Minibinder substitutions against an Emiliania huxleyi fibrillin-domain protein

The target is a plastid lipid-associated protein/fibrillin conserved domain-containing protein from Emiliania huxleyi, possibly a single domain of it. Its site is a broad, largely hydrophobic face of β-strands, bordered by helices and loops and interrupted by polar groups.

Target sequence: MLLAGMLLPPALALSAPSVVQQRKRALLSSVATLKRSPSAAARDAVLAAVADLEACSVTSAPPDGRWALIFSTQAELPDASRPRTSSPVQGLIDATYAAFFKVAPALAGAQQDGRSGASNEQALSLDTGVVENRVRIPLPFLPSILEIRVDGRVAEAGAAETEPLLDVTFTECSFALQRSGARSSGGALRIPLPSPVGTLRTTHCDDEVRVSRGGRGGVFVLKRLRAAAT

Starting minibinder, 77 residues in four helices: MKEAYKQLMDLVKEEAKDEPPENRKAVKKFVRDLFEAIMYVFFGASSDDKKEYSAEELFWAFFFGEVLFYLLKKERK

Folding the sequences together gives this model.
């Protein structure tokens, strides 16, 4: 008997995106809409798209690589309903974050295109056990960019089938001031950290998109960066 | 830490030296406040918070406002 699987091809499967691919595309589209037209409704649409993707997610690629942050629930301005328990330090912190968040929505939406010079990036390698977070912030009034790097170590914490857990320990923070597109203006300042630790909880990870959640329900959507040249 | 802060602020002062005085003051305040917030996140928040915050939340929070919420929780404890 020769009903040998000639293969009607996976072409039918390729022409109809899987539910995961459809929900991933919906998530990316909702992030793009929020960046173009910020609103509470657009933000809620992103959150709904995240939940939809998570509900059907199967992690299909390792978290290793370079990533750009494209959405975070933590990009909101300081919540005015938070009680002011107030020390003088609290007033300073409040003012810093109010000023920072005039820039921060752009940083949360920064893409690898680099036109503004702003970026929020993470490089992660389980092979070397290294994680590097890098934020670039254009300074007000100046053609200069403040680069803040936080270096650390990463190791697997457990073997969840669908949600890999990674332990991260940050070991060093550095500050560098650079002129946009020009000569170097100074060296990096390095500050050893007291090894703060955290867990990276990943709810979706494939060759394009990573979704992470924090313990307080914060949501982070990251897009994998392509190497500039292969 | 105090030496790193001074070095950073000296770099910012040099970059801003040709700006109007109000702009020089504003950019120095921006960088100072950012540095202090980052240092508070990493040095002031280490003891209780790894159980409630991921490493990404601790790092990204200084750019998105969760640093303030985290600090307020610590103060109320």
């Amino acid at each position: 008997m020769l009903l040998a699987g000639m293969l009607l091809p996976p072409a039918l499967a390729l022409s109809a995106p899987s539910v995961v691919q459809q929900r991933k595309r919906a998530l990316l589209s909702s992030v793009a809409t929020l960046k173009r037209s910020p609103s509470a409704a657009a933000r809620d649409a992103v959150l709904a798209a995240v939940a939809d993707l998570e509900a059907c997610s199967v992690t299909s690629a390792p978290p290793d690589g370079r990533w750009a942050l494209i959405f975070s629930t933590q990009a909101e301005l300081p919540d005015a309903s938070r009680p002011r328990t107030s020390s003088p330090v609290q007033g300073l912190i409040d003012a810093t974050y109010a000023a920072f968040f005039k820039v921060a929505p752009a940083l949360a939406g920064a893409q690898q295109d680099g036109r503004s010079g702003a970026s929020n990036e993470q490089a992660l390698s389980l092979d070397t056990g290294v994680v590097e977070n890098r934020v670039r912030i254009p300074l007000p009034f100046l053609p200069s960019i403040l680069e803040i790097r936080v270096d650390g170590r990463v190791a697997e914490a457990g073997a969840a089938e669908t949600e890999p857990l990674l332990d991260v320990t940050f070991t060093e923070c550095s500050f560098a001031l650079q002129r946009s597109g020009a000569r170097s203006s100074g060296g990096a300042l390095r500050i050893p950290l007291p090894s703060p630790v955290g867990t990276l909880r990943t709810t979706h990870c494939d060759d394009e998109v990573r979704v992470s959640r924090g313990g307080r329900g914060g949501v982070f959507v990251l897009k994998r960066l392509r190497a500039a040249a292969t | 830490m105090k030496e790193a802060y001074k070095q950073l602020m000296d770099l910012v002062k040099e970059e801003a030296k040709d700006e109007p005085p109000e702009n020089r003051k504003a950019v120095k305040k921006f960088v100072r406040d950012l540095f202090e917030a980052i240092m508070y996140v990493f040095f002031g928040a280490s003891s209780d918070d790894k159980k409630e915050y991921s490493a990404e939340e601790l790092f990204w929070a200084f750019f998105f406002g969760e640093v303030l919420f985290y600090l307020l929780k610590k103060e109320r404890k």

Every gain, loss and tie described here, like every structure, is computed rather than measured. Target residues are marked as such, and all others belong to the binder. The baseline is the best design so far, and only substitutions in a design that beats it are carried forward.

At the start, helices 1 and 2 lie across target L139, F175, L189 and I191. Helix 3 sets F59 and W60 against target V135, while E56 and E57 reach target R210 and G214, respectively.

1. F59L/F64M scores level with the baseline. The pose shifts, L59 trades the ring's contacts with target N133, V135 and V150 for target F170, and M64 leaves target L69, S72 and A75. Neither phenylalanine appears essential here, but the starting design stays.

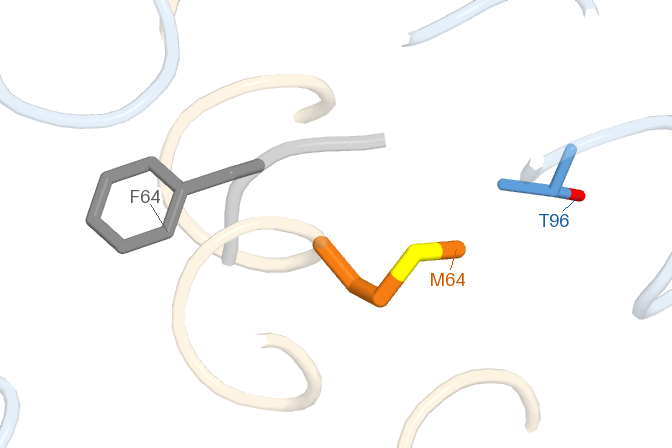
F64M near target T96, with the old binder overlaid on the new pose; close-ups show old side chains in gray, new ones in orange and target residues in blue. Throughout, dashed lines are the polar contacts of just the one model drawn; some don't hold up in repeat predictions, and the text doesn't count them.

2. N23F/F30I/A55Q scores far below the baseline. Previously N23 meets target F141, F30 spans target F100, I137, L139 and P140, and A55 fits against target V168 and F170. The variant cannot be placed reliably, so losing the broad ring or crowding the alanine's space are only possible explanations.

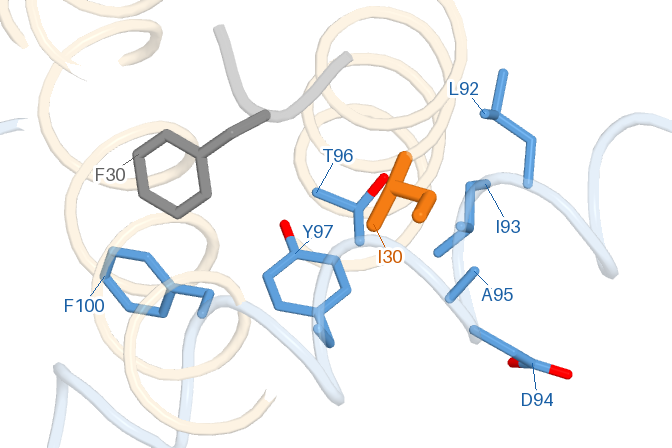
F30I overlaid on the earlier pose, with target L92, I93, Y97 and F100.

3. With E15I/L34E, the modelled interaction gets weaker. On helix 1, I15 touches target L142 and L177 but cannot keep glutamate's hydrogen bond to target S144 or salt bridge to target R179. On helix 2, E34 meets target L146 instead of F100 and I148 as the pose moves. Removing polar bonds and placing a charge among hydrophobic residues could both be costly.

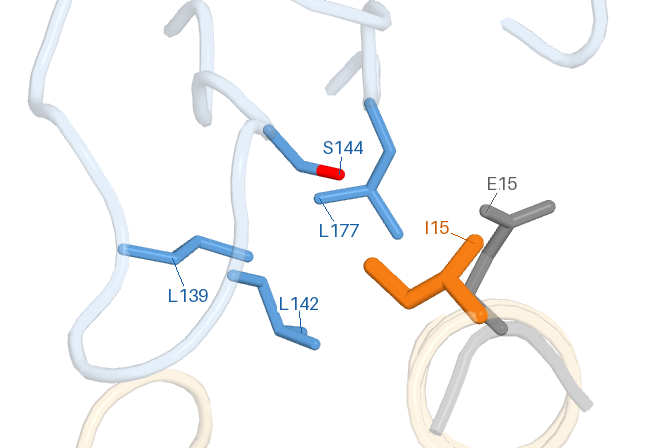
E15I with target L139, L142, S144 and L177, the old binder overlaid on the new pose.

4. F62E/L71M/K73R ties with the baseline. F62 on helix 3 only grazes target Y97, and the two helix 4 positions have no lasting partner. The pose moves, but none of the replacements engages the target, so little seems to be at stake.

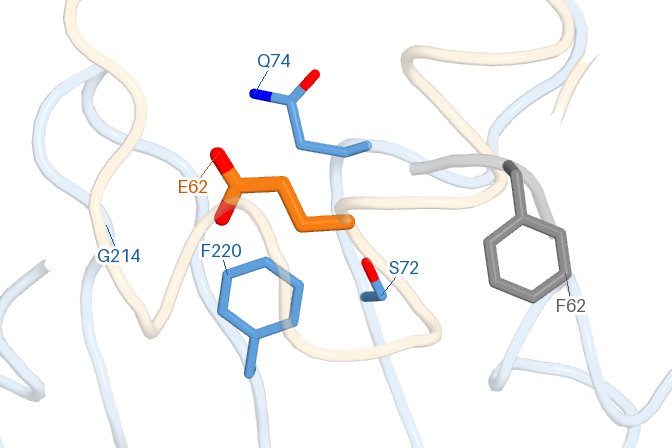
F62E with target S72, Q74, G214 and F220, the old binder overlaid on the new pose.

5. K29L/M39A scores below the baseline. M39 on helix 2 rests on target F175 and I191; alanine reaches neither, and the pose shifts. Position 29 is off the interface before and after, so lost hydrophobic packing at 39 is the likelier cause, though it is not tested alone.

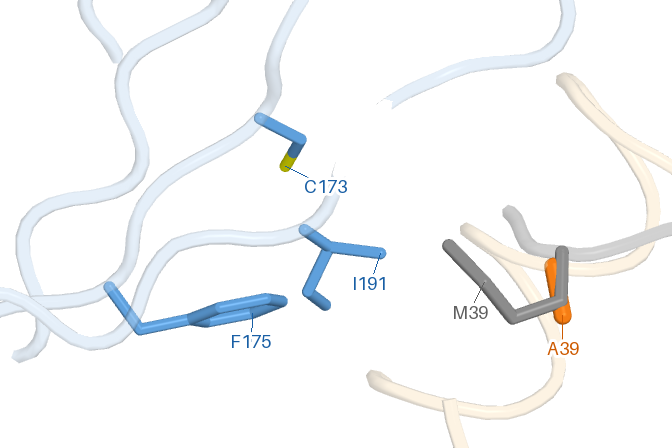
M39A with target C173, F175 and I191.

6. S54D/E56Q scores above the baseline. In the loop before helix 3, serine's glancing contacts give way to an aspartate that lies on target G198 and hydrogen-bonds to target T199, including its backbone. Q56 gives up the salt bridge to target R210 for hydrogen bonds to target Q122 and N133, which suit an amide able to both donate and accept. In the adjusted pose, A55 also bonds backbone to backbone with target V197. This network plausibly outweighs the lost charge pair, and both substitutions enter the baseline.

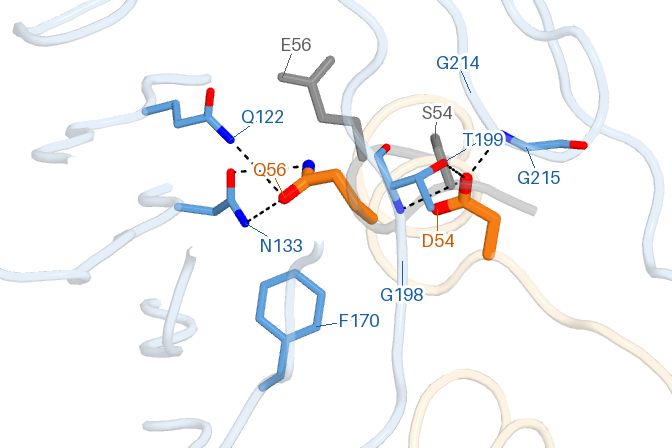
S54D/E56Q with target Q122, N133, F170, G198 and T199.

7. A4Y/S46P/L72N makes the modelled interaction stronger. Where A4 on helix 1 only brushes target L189, tyrosine covers target L189 and I191. Loop residue 46 leaves target P194 for faint contacts, and position 72 on helix 4 moves from target A104 to P105. Elsewhere, E36 gains a salt bridge to target K102 and Y40 meets target A95. The added ring may help by burying hydrophobic surface, but the three effects are not separated. All three are carried forward.

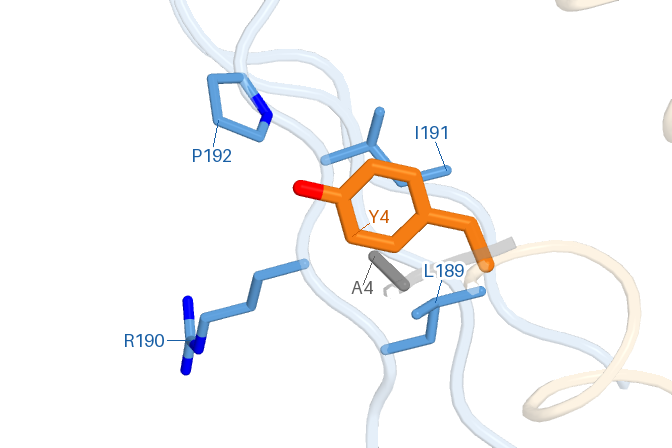
A4Y with target L189, R190, I191 and P192.

8. Y4W/D54E/E75D scores below the new baseline. W4 keeps tyrosine's partners and adds target P192, while position 75 remains free. E54 turns to target R216 and loses the hydrogen bonds to target T199, and the salt bridges to target K102 and D167 also disappear. Glutamate's extra methylene may put the same charge in the wrong place.

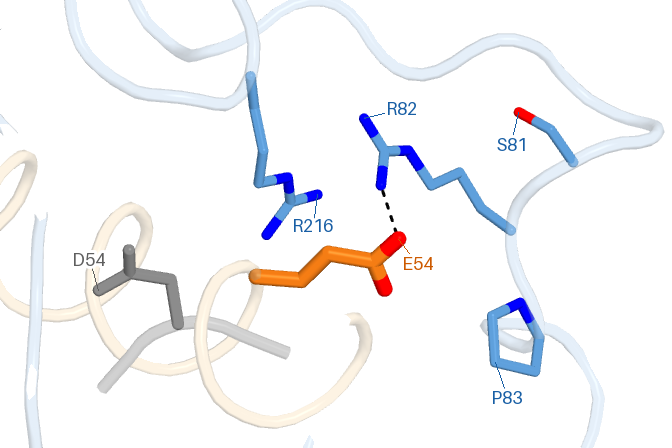
D54E with target S81, R82, P83 and R216, the old binder overlaid on the new pose.

9. For E57K/F63Y, the modelled interaction is weaker. E57 on helix 3 hydrogen-bonds to the backbone of target G215, R216, G217 and G218, whereas K57 finds no stable partner. Glycine-rich loops often cradle an anion with their NH groups, a role lysine cannot fill. The pose shifts and Y63 moves from target L107, V135 and I137 to target L69 and S72, which may also contribute.

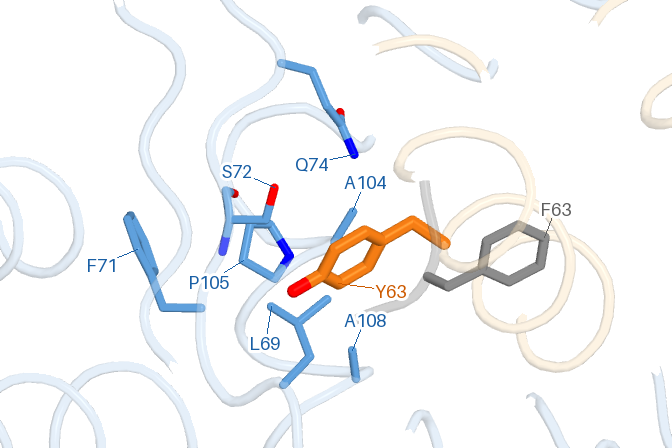
F63Y with target L69, F71, S72 and Q74.

10. E15Y/F30L/F69K scores far below the baseline. The substitutions remove the carboxylate paired with target R179, the ring spread over target V103, A106, L107, I137, L139 and P140, and the ring beside target Q112. No dependable pose emerges, so the new contacts are unknown. As in design 2, an aliphatic residue replaces F30, which suggests, without proving, that this ring matters.

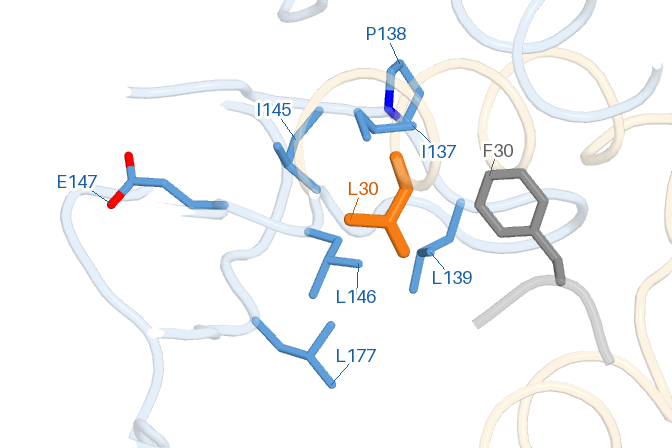
F30L overlaid on the earlier pose, with target I137, L139, L146 and L177.

11. D48R/F63D/F69E leaves the modelled interaction about unchanged. Loop position 48 stays out of contact, D63 abandons target L107, V135 and I137 to skim target S72, and E69 loses target Q112. The contacts do not explain why these losses are tolerated. The tie does point suspicion toward E57K in design 9.

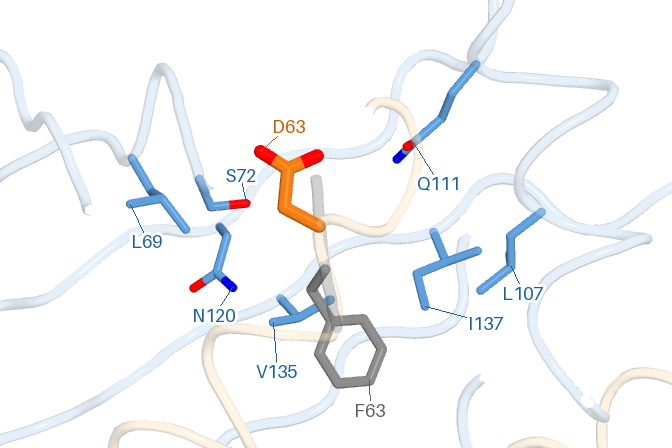
F63D with target S72, L107, V135 and I137.

12. F64E/V67I scores on a par with the baseline. Both original side chains meet the target only lightly. E64, in the loop before helix 4, settles on target F71 and S72, while I67 has no persistent contact. These look like permissive edge positions.

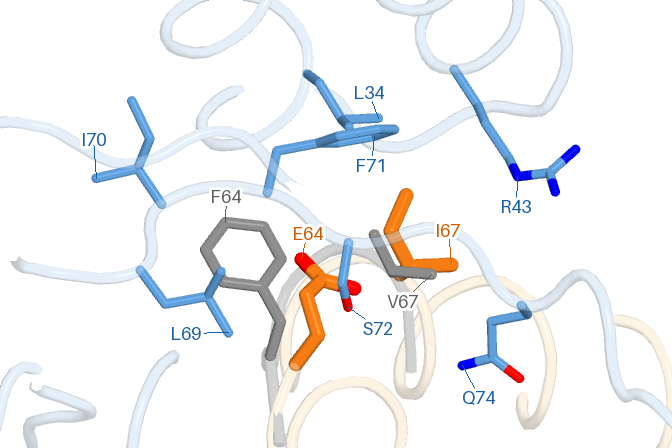
F64E/V67I with target L69, I70, F71, S72 and Q74.

13. E57W/F69W weakens the modelled interaction. In a shifted pose, W57 hydrogen-bonds to target Q74 in place of the target G215–G218 backbone, and W69 loses target Q112. Since design 11 tolerates that second loss, the missing carboxylate at 57 is the more probable cause.

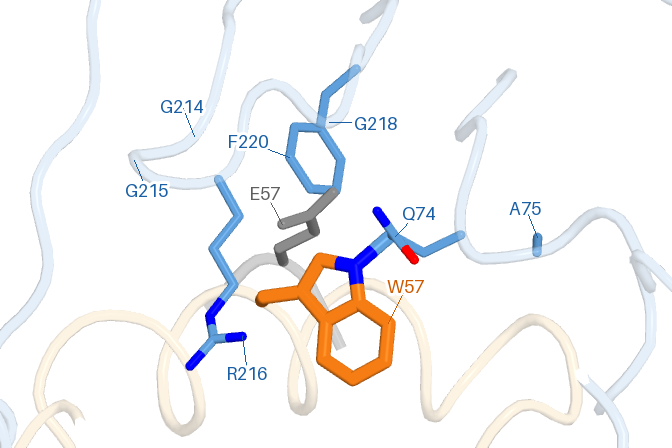
E57W with target Q74, G215, R216, G218 and F220.

14. L11P/F35P scores far below the baseline. P11 leaves target G187 and only grazes target L177, while P35 loses target F175 and I191. The pose moves, and Y4 and E15 shed contacts too. Proline lacks the backbone NH that a helix needs, so distortion of helices 1 and 2 probably compounds the lost packing.

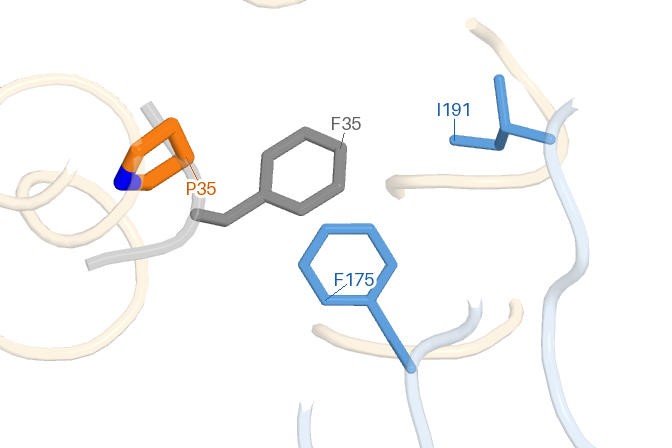
F35P with target F175 and I191.

15. F64E/E66G roughly matches the baseline. Replacing the loosely placed phenylalanine, E64 this time forms a salt bridge with target K35 and touches target L69 and S72. Position 66, previously free, brushes target F100, F101 and A104. The new charge pair brings no net gain, perhaps because W60 loses its backbone hydrogen bond to target S72.

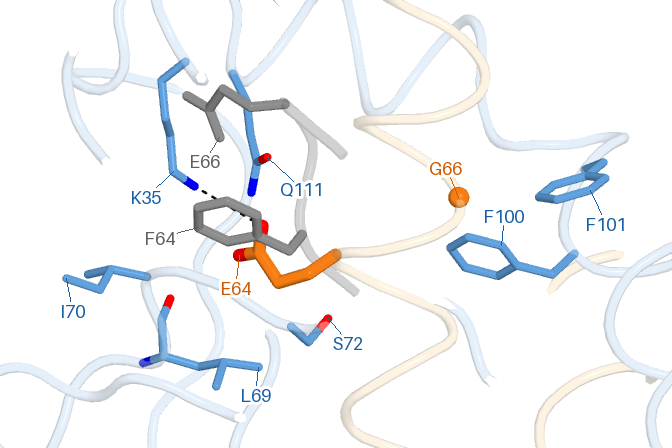
F64E/E66G with target K35, L69, S72, F100 and F101.

16. With L11M/V12T/N23D, the modelled interaction holds steady. M11 exchanges leucine's contact with target G187 for lighter, scattered ones, position 12 still skims target L177, and position 23 stays on target F141. These replacements are close in size to the originals and apparently disturb little.

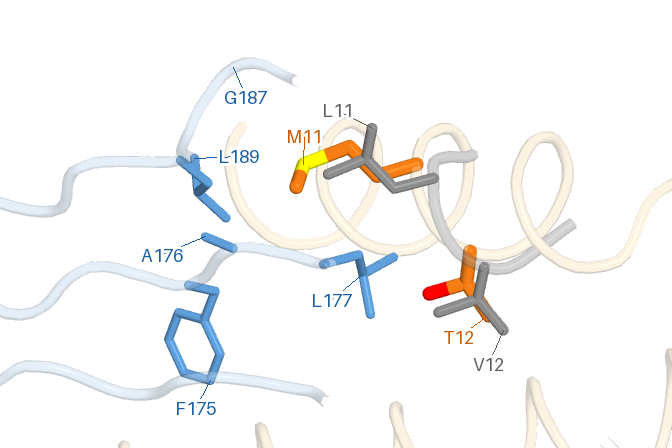
L11M/V12T with target F175, L177, G187 and L189.

17. E57W/E66R/E75Y scores below the baseline. The pose shifts, and W57 loses the target G215–G218 loop without finding another lasting contact. Positions 66 and 75 stay clear of the target before and after, so the evidence again points to E57.

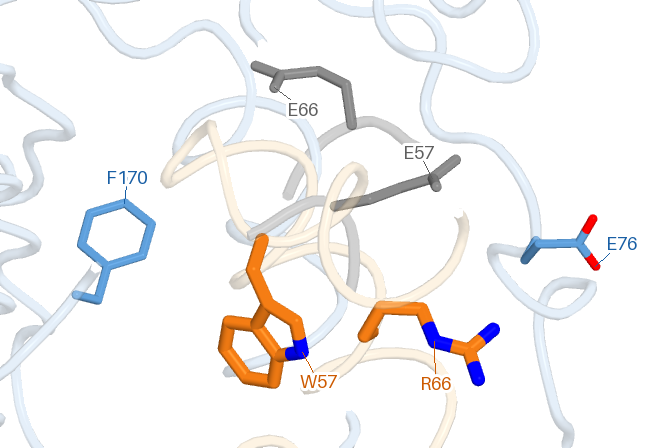
E57W/E66R with target E76 and F170, the old binder overlaid on the new pose.

The best overall is design 7, which carries A4Y/S46P/S54D/E56Q/L72N. It scores far above the start, and its interface is predicted with confidence.

Final sequence: MKEYYKQLMDLVKEEAKDEPPENRKAVKKFVRDLFEAIMYVFFGAPSDDKKEYDAQELFWAFFFGEVLFYLNKKERK

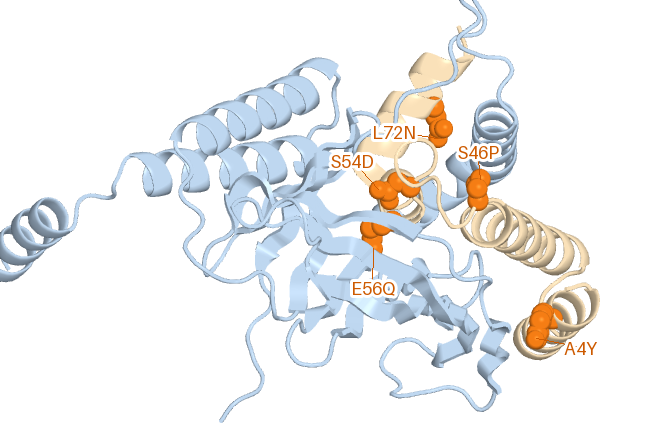
The final complex, with the target in pale blue, the binder in pale orange and the side chains that differ from the start as orange spheres.

Against this target, the predictions favor broad hydrophobic coverage joined to closely fitted polar groups. Large nonpolar or aromatic side chains at Y4, F35, M39, F42 and F43 cover the region around target F175, I191 and L193, while F30 and L34 bridge target V103 and I137. On helix 3, small A55 sits against target F170, and W60 meets target L69, L200 and F220. The case for F42, F43 and W60 rests on contacts alone, and no substitution is tested singly.

The favored polar groups are a short carboxylate at 54 for target T199, an amide at 56 for target Q122 and N133, and glutamate at 15 for target S144 and R179. Glutamate at 57, facing the target G215–G218 backbone, has the most repeated support, since every design that replaces it scores lower.

The predictions disfavor prolines within helices 1 and 2, smaller side chains at 30 or 39, a charge at 34, a longer acid at 54, and loss of the acids at 15 or 57. Positions 62 to 64 and much of helix 4 appear more tolerant.